The target is the anti-sigma factor antagonist from an Acidobacteriota bacterium.

Target sequence: MMQLEIGEKADVRIVRVKEAKLTYPNLSAFFAEVRQLVEGGTRKLLIDLSAVTYIDSASIGCLMDIYRLMQDRGGAVKLAGVQPRVETMISMTGVHKLIDLHREEGTALEAFGPAGGGKKKGKADA

Starting minibinder: DEEEEELYLLENFSKEERKVFNRLVDVYLEFSEEIKKIRDESELKRAVKKISRRKKYFAKRFKNNKLGRLAARFFEKLEKQLIKVLKKLKRRQ

All structures and outcomes here are computed predictions, and none has been tested by experiment.

## Variant 1

Problem: Should we expect the binder mutations L7->M/R18->Y/V25->F/L29->F to boost binding?

Solution: No, expect a decline from the starting design, which remains our template (the best design so far). There, binder L7 rests on target G94, R18 grazes target S57, V25 lies against target R85 and M89, and L29 meets target P84 and R85. The variant cannot be placed reliably, so contacts don't reveal which mutation hurts.

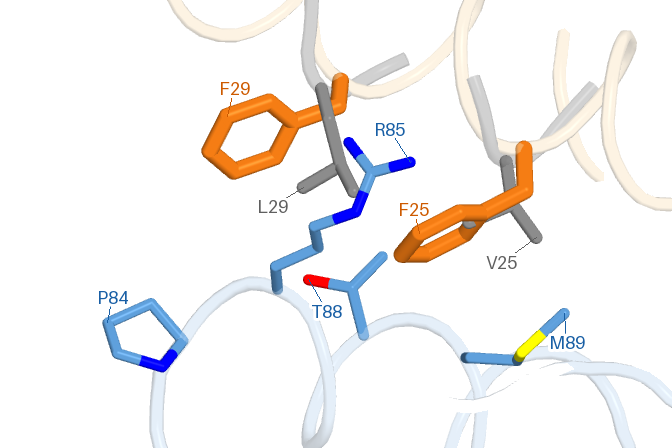
V25->F and L29->F, with old side chains in gray, new ones in orange, and target P84, R85, T88 and M89 in blue. Throughout, dashed lines are the polar contacts of just the one model drawn; the text goes by what most predictions agree on, which may be fewer bonds.

## Variant 2

Problem: Is L7->M/Y8->R/F21->L/D26->P affinity-enhancing, affinity-reducing or neutral?

Solution: Strongly affinity-reducing, by prediction. In the template, Y8 shares a backbone hydrogen bond with target T93, F21 covers target M89 and T93, and D26 forms a salt bridge with target R85. The variant's position is uncertain, but proline cannot keep that bridge and may also distort the binder's second helix.

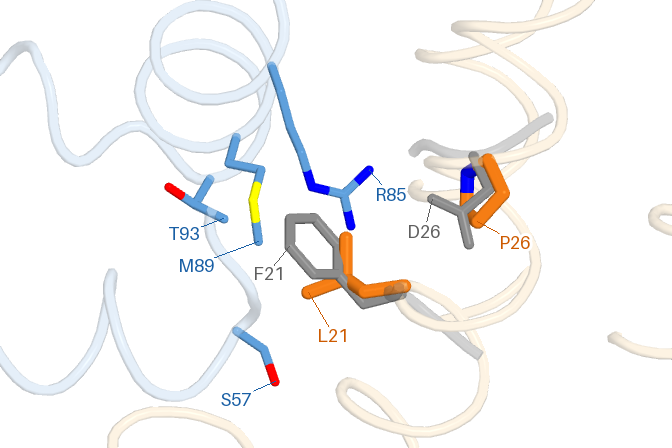
F21->L and D26->P, overlaid on the template's pose, with target S57, R85, M89 and T93.

## Variant 3

Problem: Where does V25->W/F74->D land relative to the template?

Solution: Far below it in predicted binding. Binder V25 sits against target R85 and M89, and F74, on the fourth helix, against target M92. No dependable pose emerges. Tryptophan may be too bulky, and aspartate is probably a poor partner for a greasy methionine.

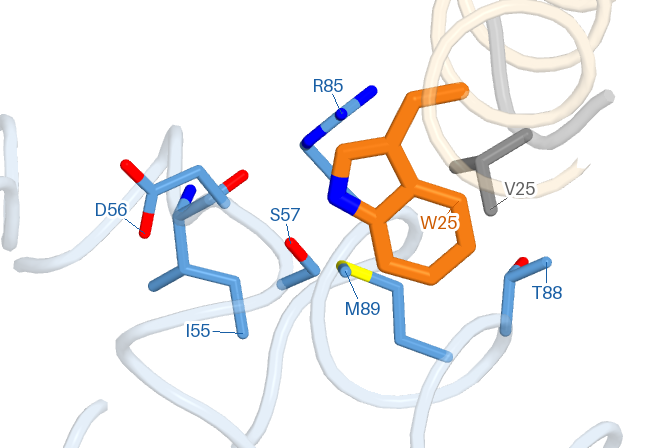
V25->W, overlaid on the template's pose, near target S57, R85, T88 and M89.

## Variant 4

Problem: If we make R18->H/F21->Y/N22->S/R73->K, do we lose affinity?

Solution: Yes, predicted affinity falls sharply. The template's N22 hydrogen-bonds to target S57, its F21 contacts target M89 and T93, and its R73 leans on target M92. The shorter serine might not reach its partner, but with four mutations and no trustworthy pose, the cause stays open.

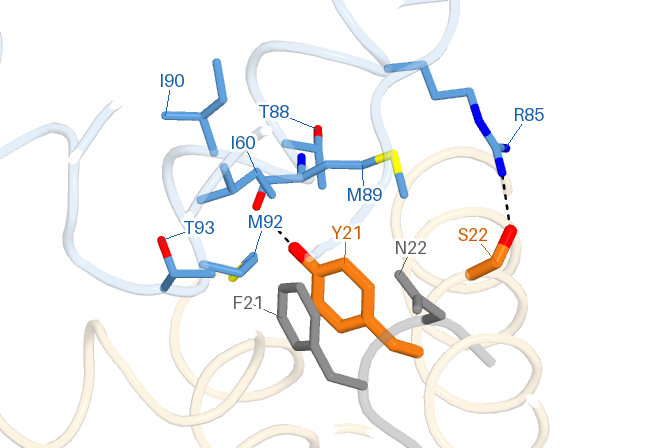
F21->Y and N22->S among target residues including I60, M89, M92 and T93.

## Variant 5

Problem: Is E11->S/Y28->E a gain or a loss for binding?

Solution: Seemingly a loss, as modelled. Binder E11 forms a salt bridge with target R68, and Y28 rests on target T88. How the variant docks is unclear, though giving up both a charge pair and an aromatic contact could explain the drop.

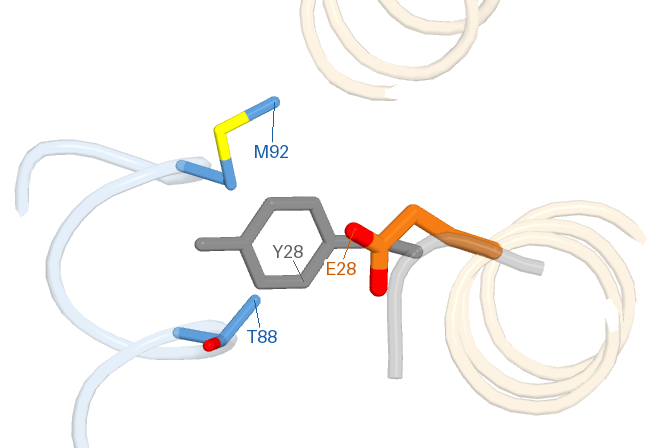
Y28->E beside target T88 and M92.

## Variant 6

Problem: Is L9->I/D26->N/L29->M/F74->M going to bind the target worse?

Solution: Yes, it is predicted to bind worse. Binder L9 touches target M64, L29 touches target P84 and R85, and F74 touches target M92, and their replacements are all still hydrophobic. D26->N removes the charge that pairs with target R85. That makes it a suspect, though there is no reliable pose to check.

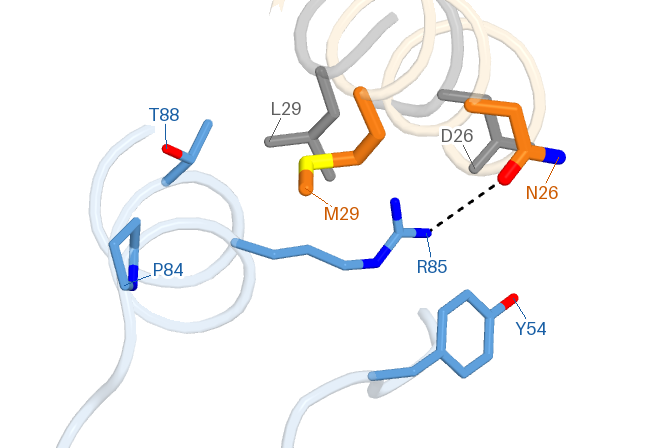
L29->M and D26->N with target Y54, P84, R85 and T88.

## Variant 7

Problem: Should we expect Y8->R/R18->L to strengthen binding?

Solution: No, expect it to weaken. Binder Y8 lies against target T93, while R18 only brushes target S57. Arginine could in principle keep Y8's backbone hydrogen bond, so losing the ring may matter more, but the variant's placement is too uncertain to tell.

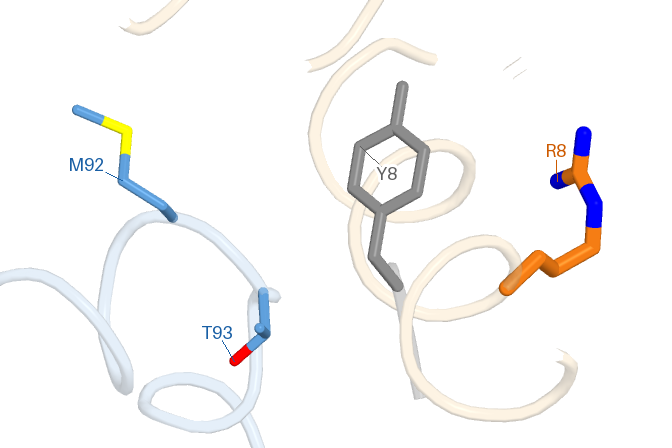
Y8->R, overlaid on the template's pose, beside target M92 and T93.

## Variant 8

Problem: Does L7->W/F21->M count as affinity-enhancing, affinity-reducing or neutral?

Solution: Affinity-reducing, according to the prediction. A large ring replaces the binder leucine on target G94, and a flexible chain replaces the ring on target M89 and T93. Either could spoil the fit, and no clear pose separates their effects.

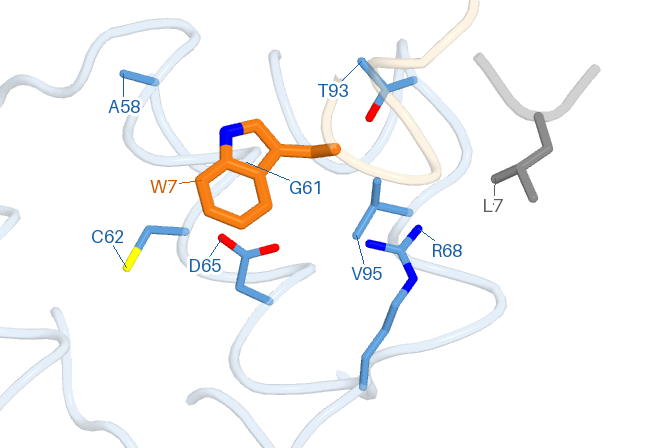
L7->W, overlaid on the template's pose, with target G61, D65, R68, T93 and V95.

## Variant 9

Problem: Where does F21->V/V25->W stand against the template?

Solution: Below it in modelled binding. These binder positions are one helical turn apart, and both touch target M89. The new contacts are unresolved, but enlarging one side chain apparently does not make up for shrinking the other.

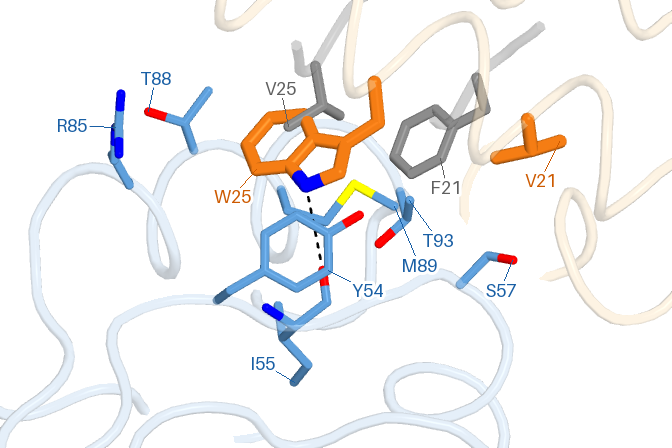
V25->W and F21->V near target S57, R85, M89 and T93.

## Variant 10

Problem: Does making V25->E/L29->Y cost us affinity?

Solution: Yes, computed affinity drops steeply. Binder V25 and L29 together cover target P84, R85 and M89. Glutamate might seem a match for that arginine, yet no convincing pose appears. Burying a charge beside the methionine may cost more than any pairing returns, though the tyrosine could contribute too.

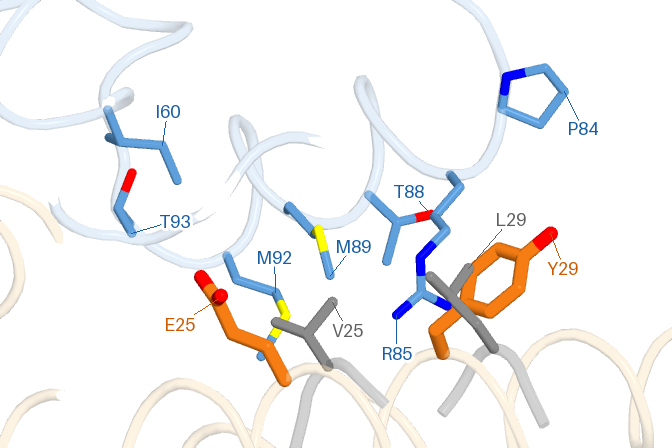
V25->E and L29->Y with target residues including P84, R85, T88 and M89.

## Variant 11

Problem: Will R18->H/V25->F bind the target worse?

Solution: No, it is predicted to bind better, and it becomes the template. Where R18 only skimmed target S57, H18 presses against it and forms a hydrogen bond. F25 keeps valine's contacts with target R85 and M89 and also reaches T88, suggesting that a flat, nonpolar ring covers this patch well.

The binder shifts, losing Y8's backbone hydrogen bond to target T93, L9's contact with target M64 and L70's with target M92. Each mutation appeared earlier in a losing variant, so the accompanying changes seem to matter.

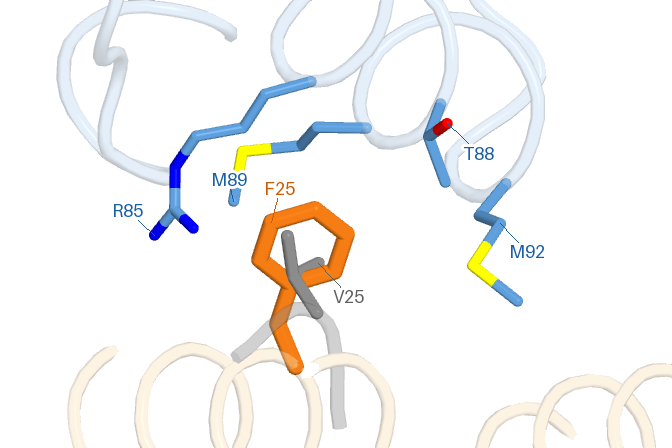
V25->F with target R85, T88, M89 and M92.

## Variant 12

Problem: Should we expect a boost in binding from N22->D/F74->M?

Solution: Yes, a large boost is predicted, and both mutations join the template. Binder N22 touches target D56 and hydrogen-bonds to the backbone of target S57. D22 keeps these contacts and adds a hydrogen bond to the serine itself. A carboxylate is a good acceptor, which may outweigh the like charge on nearby target D56.

Binder M74 rests on target M92 as phenylalanine did, perhaps moulding to it more easily. Neither mutation is tested alone, so the gain belongs to the pair.

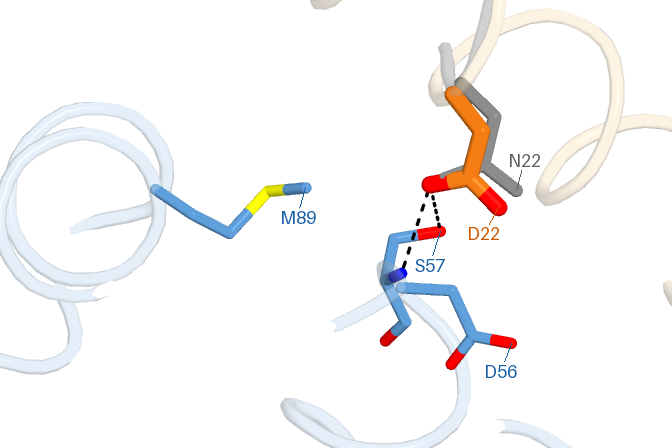
N22->D with target D56, S57 and M89.

## Variant 13

Problem: Where does E11->F/F21->H land relative to the template?

Solution: Far below it in predicted affinity. F11 trades the salt bridge to target R68 for contacts with target I60, G61, M64, T93 and V95. H21 hydrogen-bonds to target S57 but lets go of target M89 and T93. The binder moves, and its Y8 loses hold of target I60, G61 and V95. The new packing probably fails to repay what it displaces.

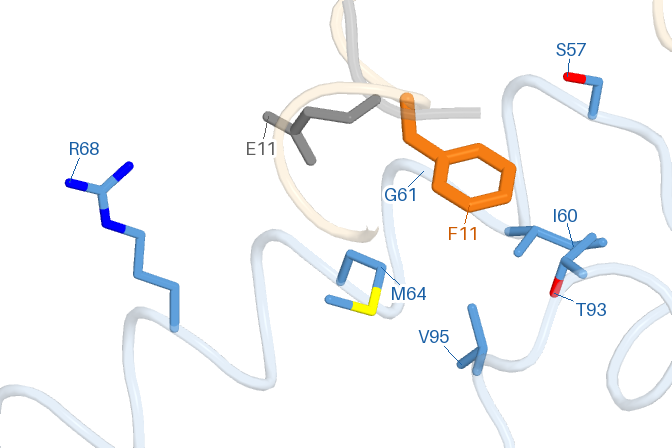
E11->F among target I60, G61, M64, R68, T93 and V95.

## Variant 14

Problem: If we make L7->R/L10->V/F21->Y/L29->F, do we lose affinity?

Solution: No, we gain predicted affinity, and this becomes the template. The binder repositions: residue 7 leaves target L98 for M64, T93 and V95, plausibly using arginine's long hydrocarbon stem, and residue 10 moves from target T93 to S57 and I60. Y21 keeps only target S57, while F29 spreads from target R85 onto P84 and T88.

Binder Y8 loses contacts, but D1 and E3 gain salt bridges to target K97. The benefit may come from the whole rearrangement, since F21->Y and L29->F each featured in an earlier loss.

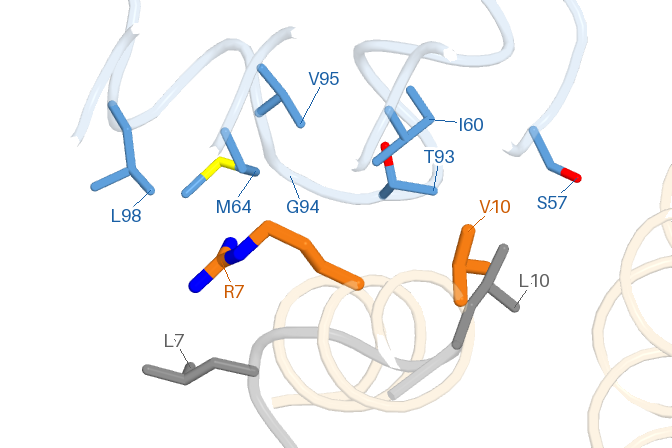
L7->R and L10->V, with the old binder overlaid on the new pose, near target S57, I60, M64, T93, V95 and L98.

## Variant 15

Problem: Would you call E11->L/K77->R a gain or a loss for binding?

Solution: A heavy loss, as predicted. Binder E11 touches target M64 and pairs with target R68, despite the nearby negative charge of target D65. L11 finds no lasting contact, whereas R77 stays on target M92 as lysine did. The pose shifts and the bridges to target K97 break, so lost charge pairing is a likely cause.

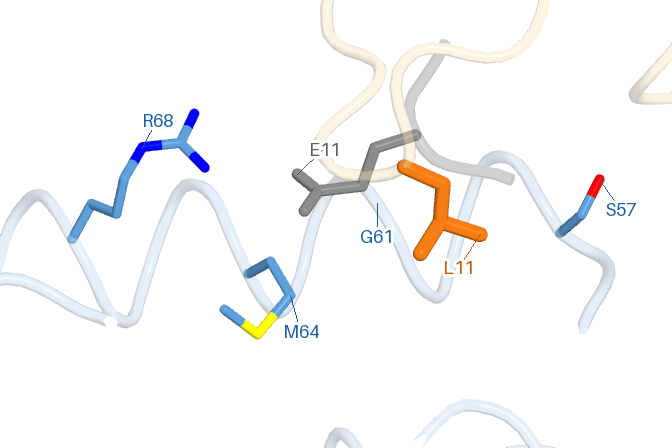
E11->L with target S57, G61, M64 and R68.

## Variant 16

Problem: Is E3->K/E6->R/Y21->F/D26->E going to bind worse?

Solution: Yes, much worse in the prediction. K3 loses target G94 and K97, perhaps repelled by that lysine, and residue 6 moves from target M92 to L98. E26 keeps its charge but loses the bridge to target R85, and binder D1 parts from target K97 as the pose changes. F21 adds contacts with target I60, M89 and T93, apparently too little to compensate.

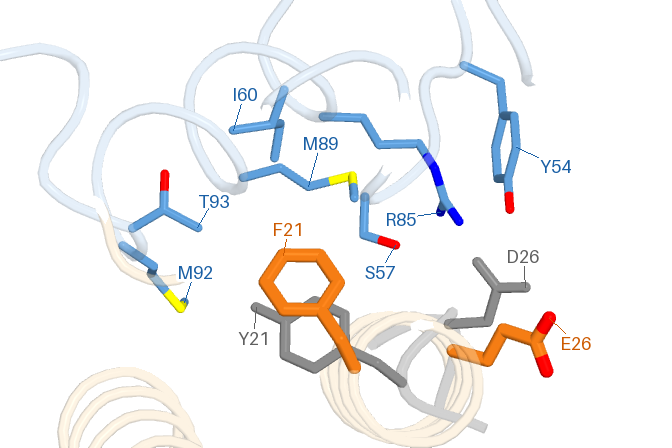
Y21->F and D26->E with target S57, I60, R85, M89 and T93.

## What this target wants

The best design overall is variant 14, with a confidently modelled interface and far better predicted binding than the start. It carries L7->R/L10->V/R18->H/F21->Y/N22->D/V25->F/L29->F/F74->M.

Final sequence: DEEEEERYLVENFSKEEHKVYDRLFDVYFEFSEEIKKIRDESELKRAVKKISRRKKYFAKRFKNNKLGRLAARMFEKLEKQLIKVLKKLKRRQ

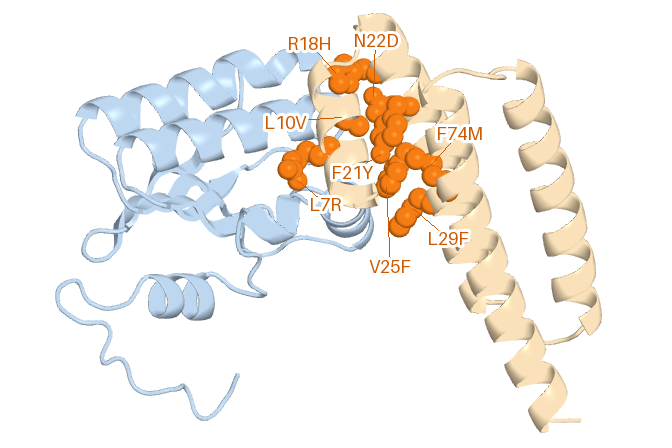
The final complex, with the target in pale blue, the binder in pale orange and the side chains that differ from the start as orange spheres.

The predictions favor nonpolar cover over target P84, R85, T88, M89 and M92. Phenylalanines at binder positions 25 and 29 supply much of it, while binder Y28, M74 and K77 gather around target M92. At target S57 they favor hydrogen-bonding side chains, binder H18 and D22, with V10 and Y21 alongside. The binder's long R7 lies across target M64, T93 and V95.

They also favor acidic binder residues facing the target's positive charges: D1 and E3 for K97, E11 for R68, and D26 for R85. Every variant that replaces binder E3, E11 or D26 fares worse, even where packing is gained elsewhere.

The predictions argue against tryptophan or glutamate at binder position 25, aspartate at 74, proline at 26 and anything smaller than phenylalanine at 21. All these mutations come in groups and the pose often shifts, so each preference is an inference that depends on the surrounding residues.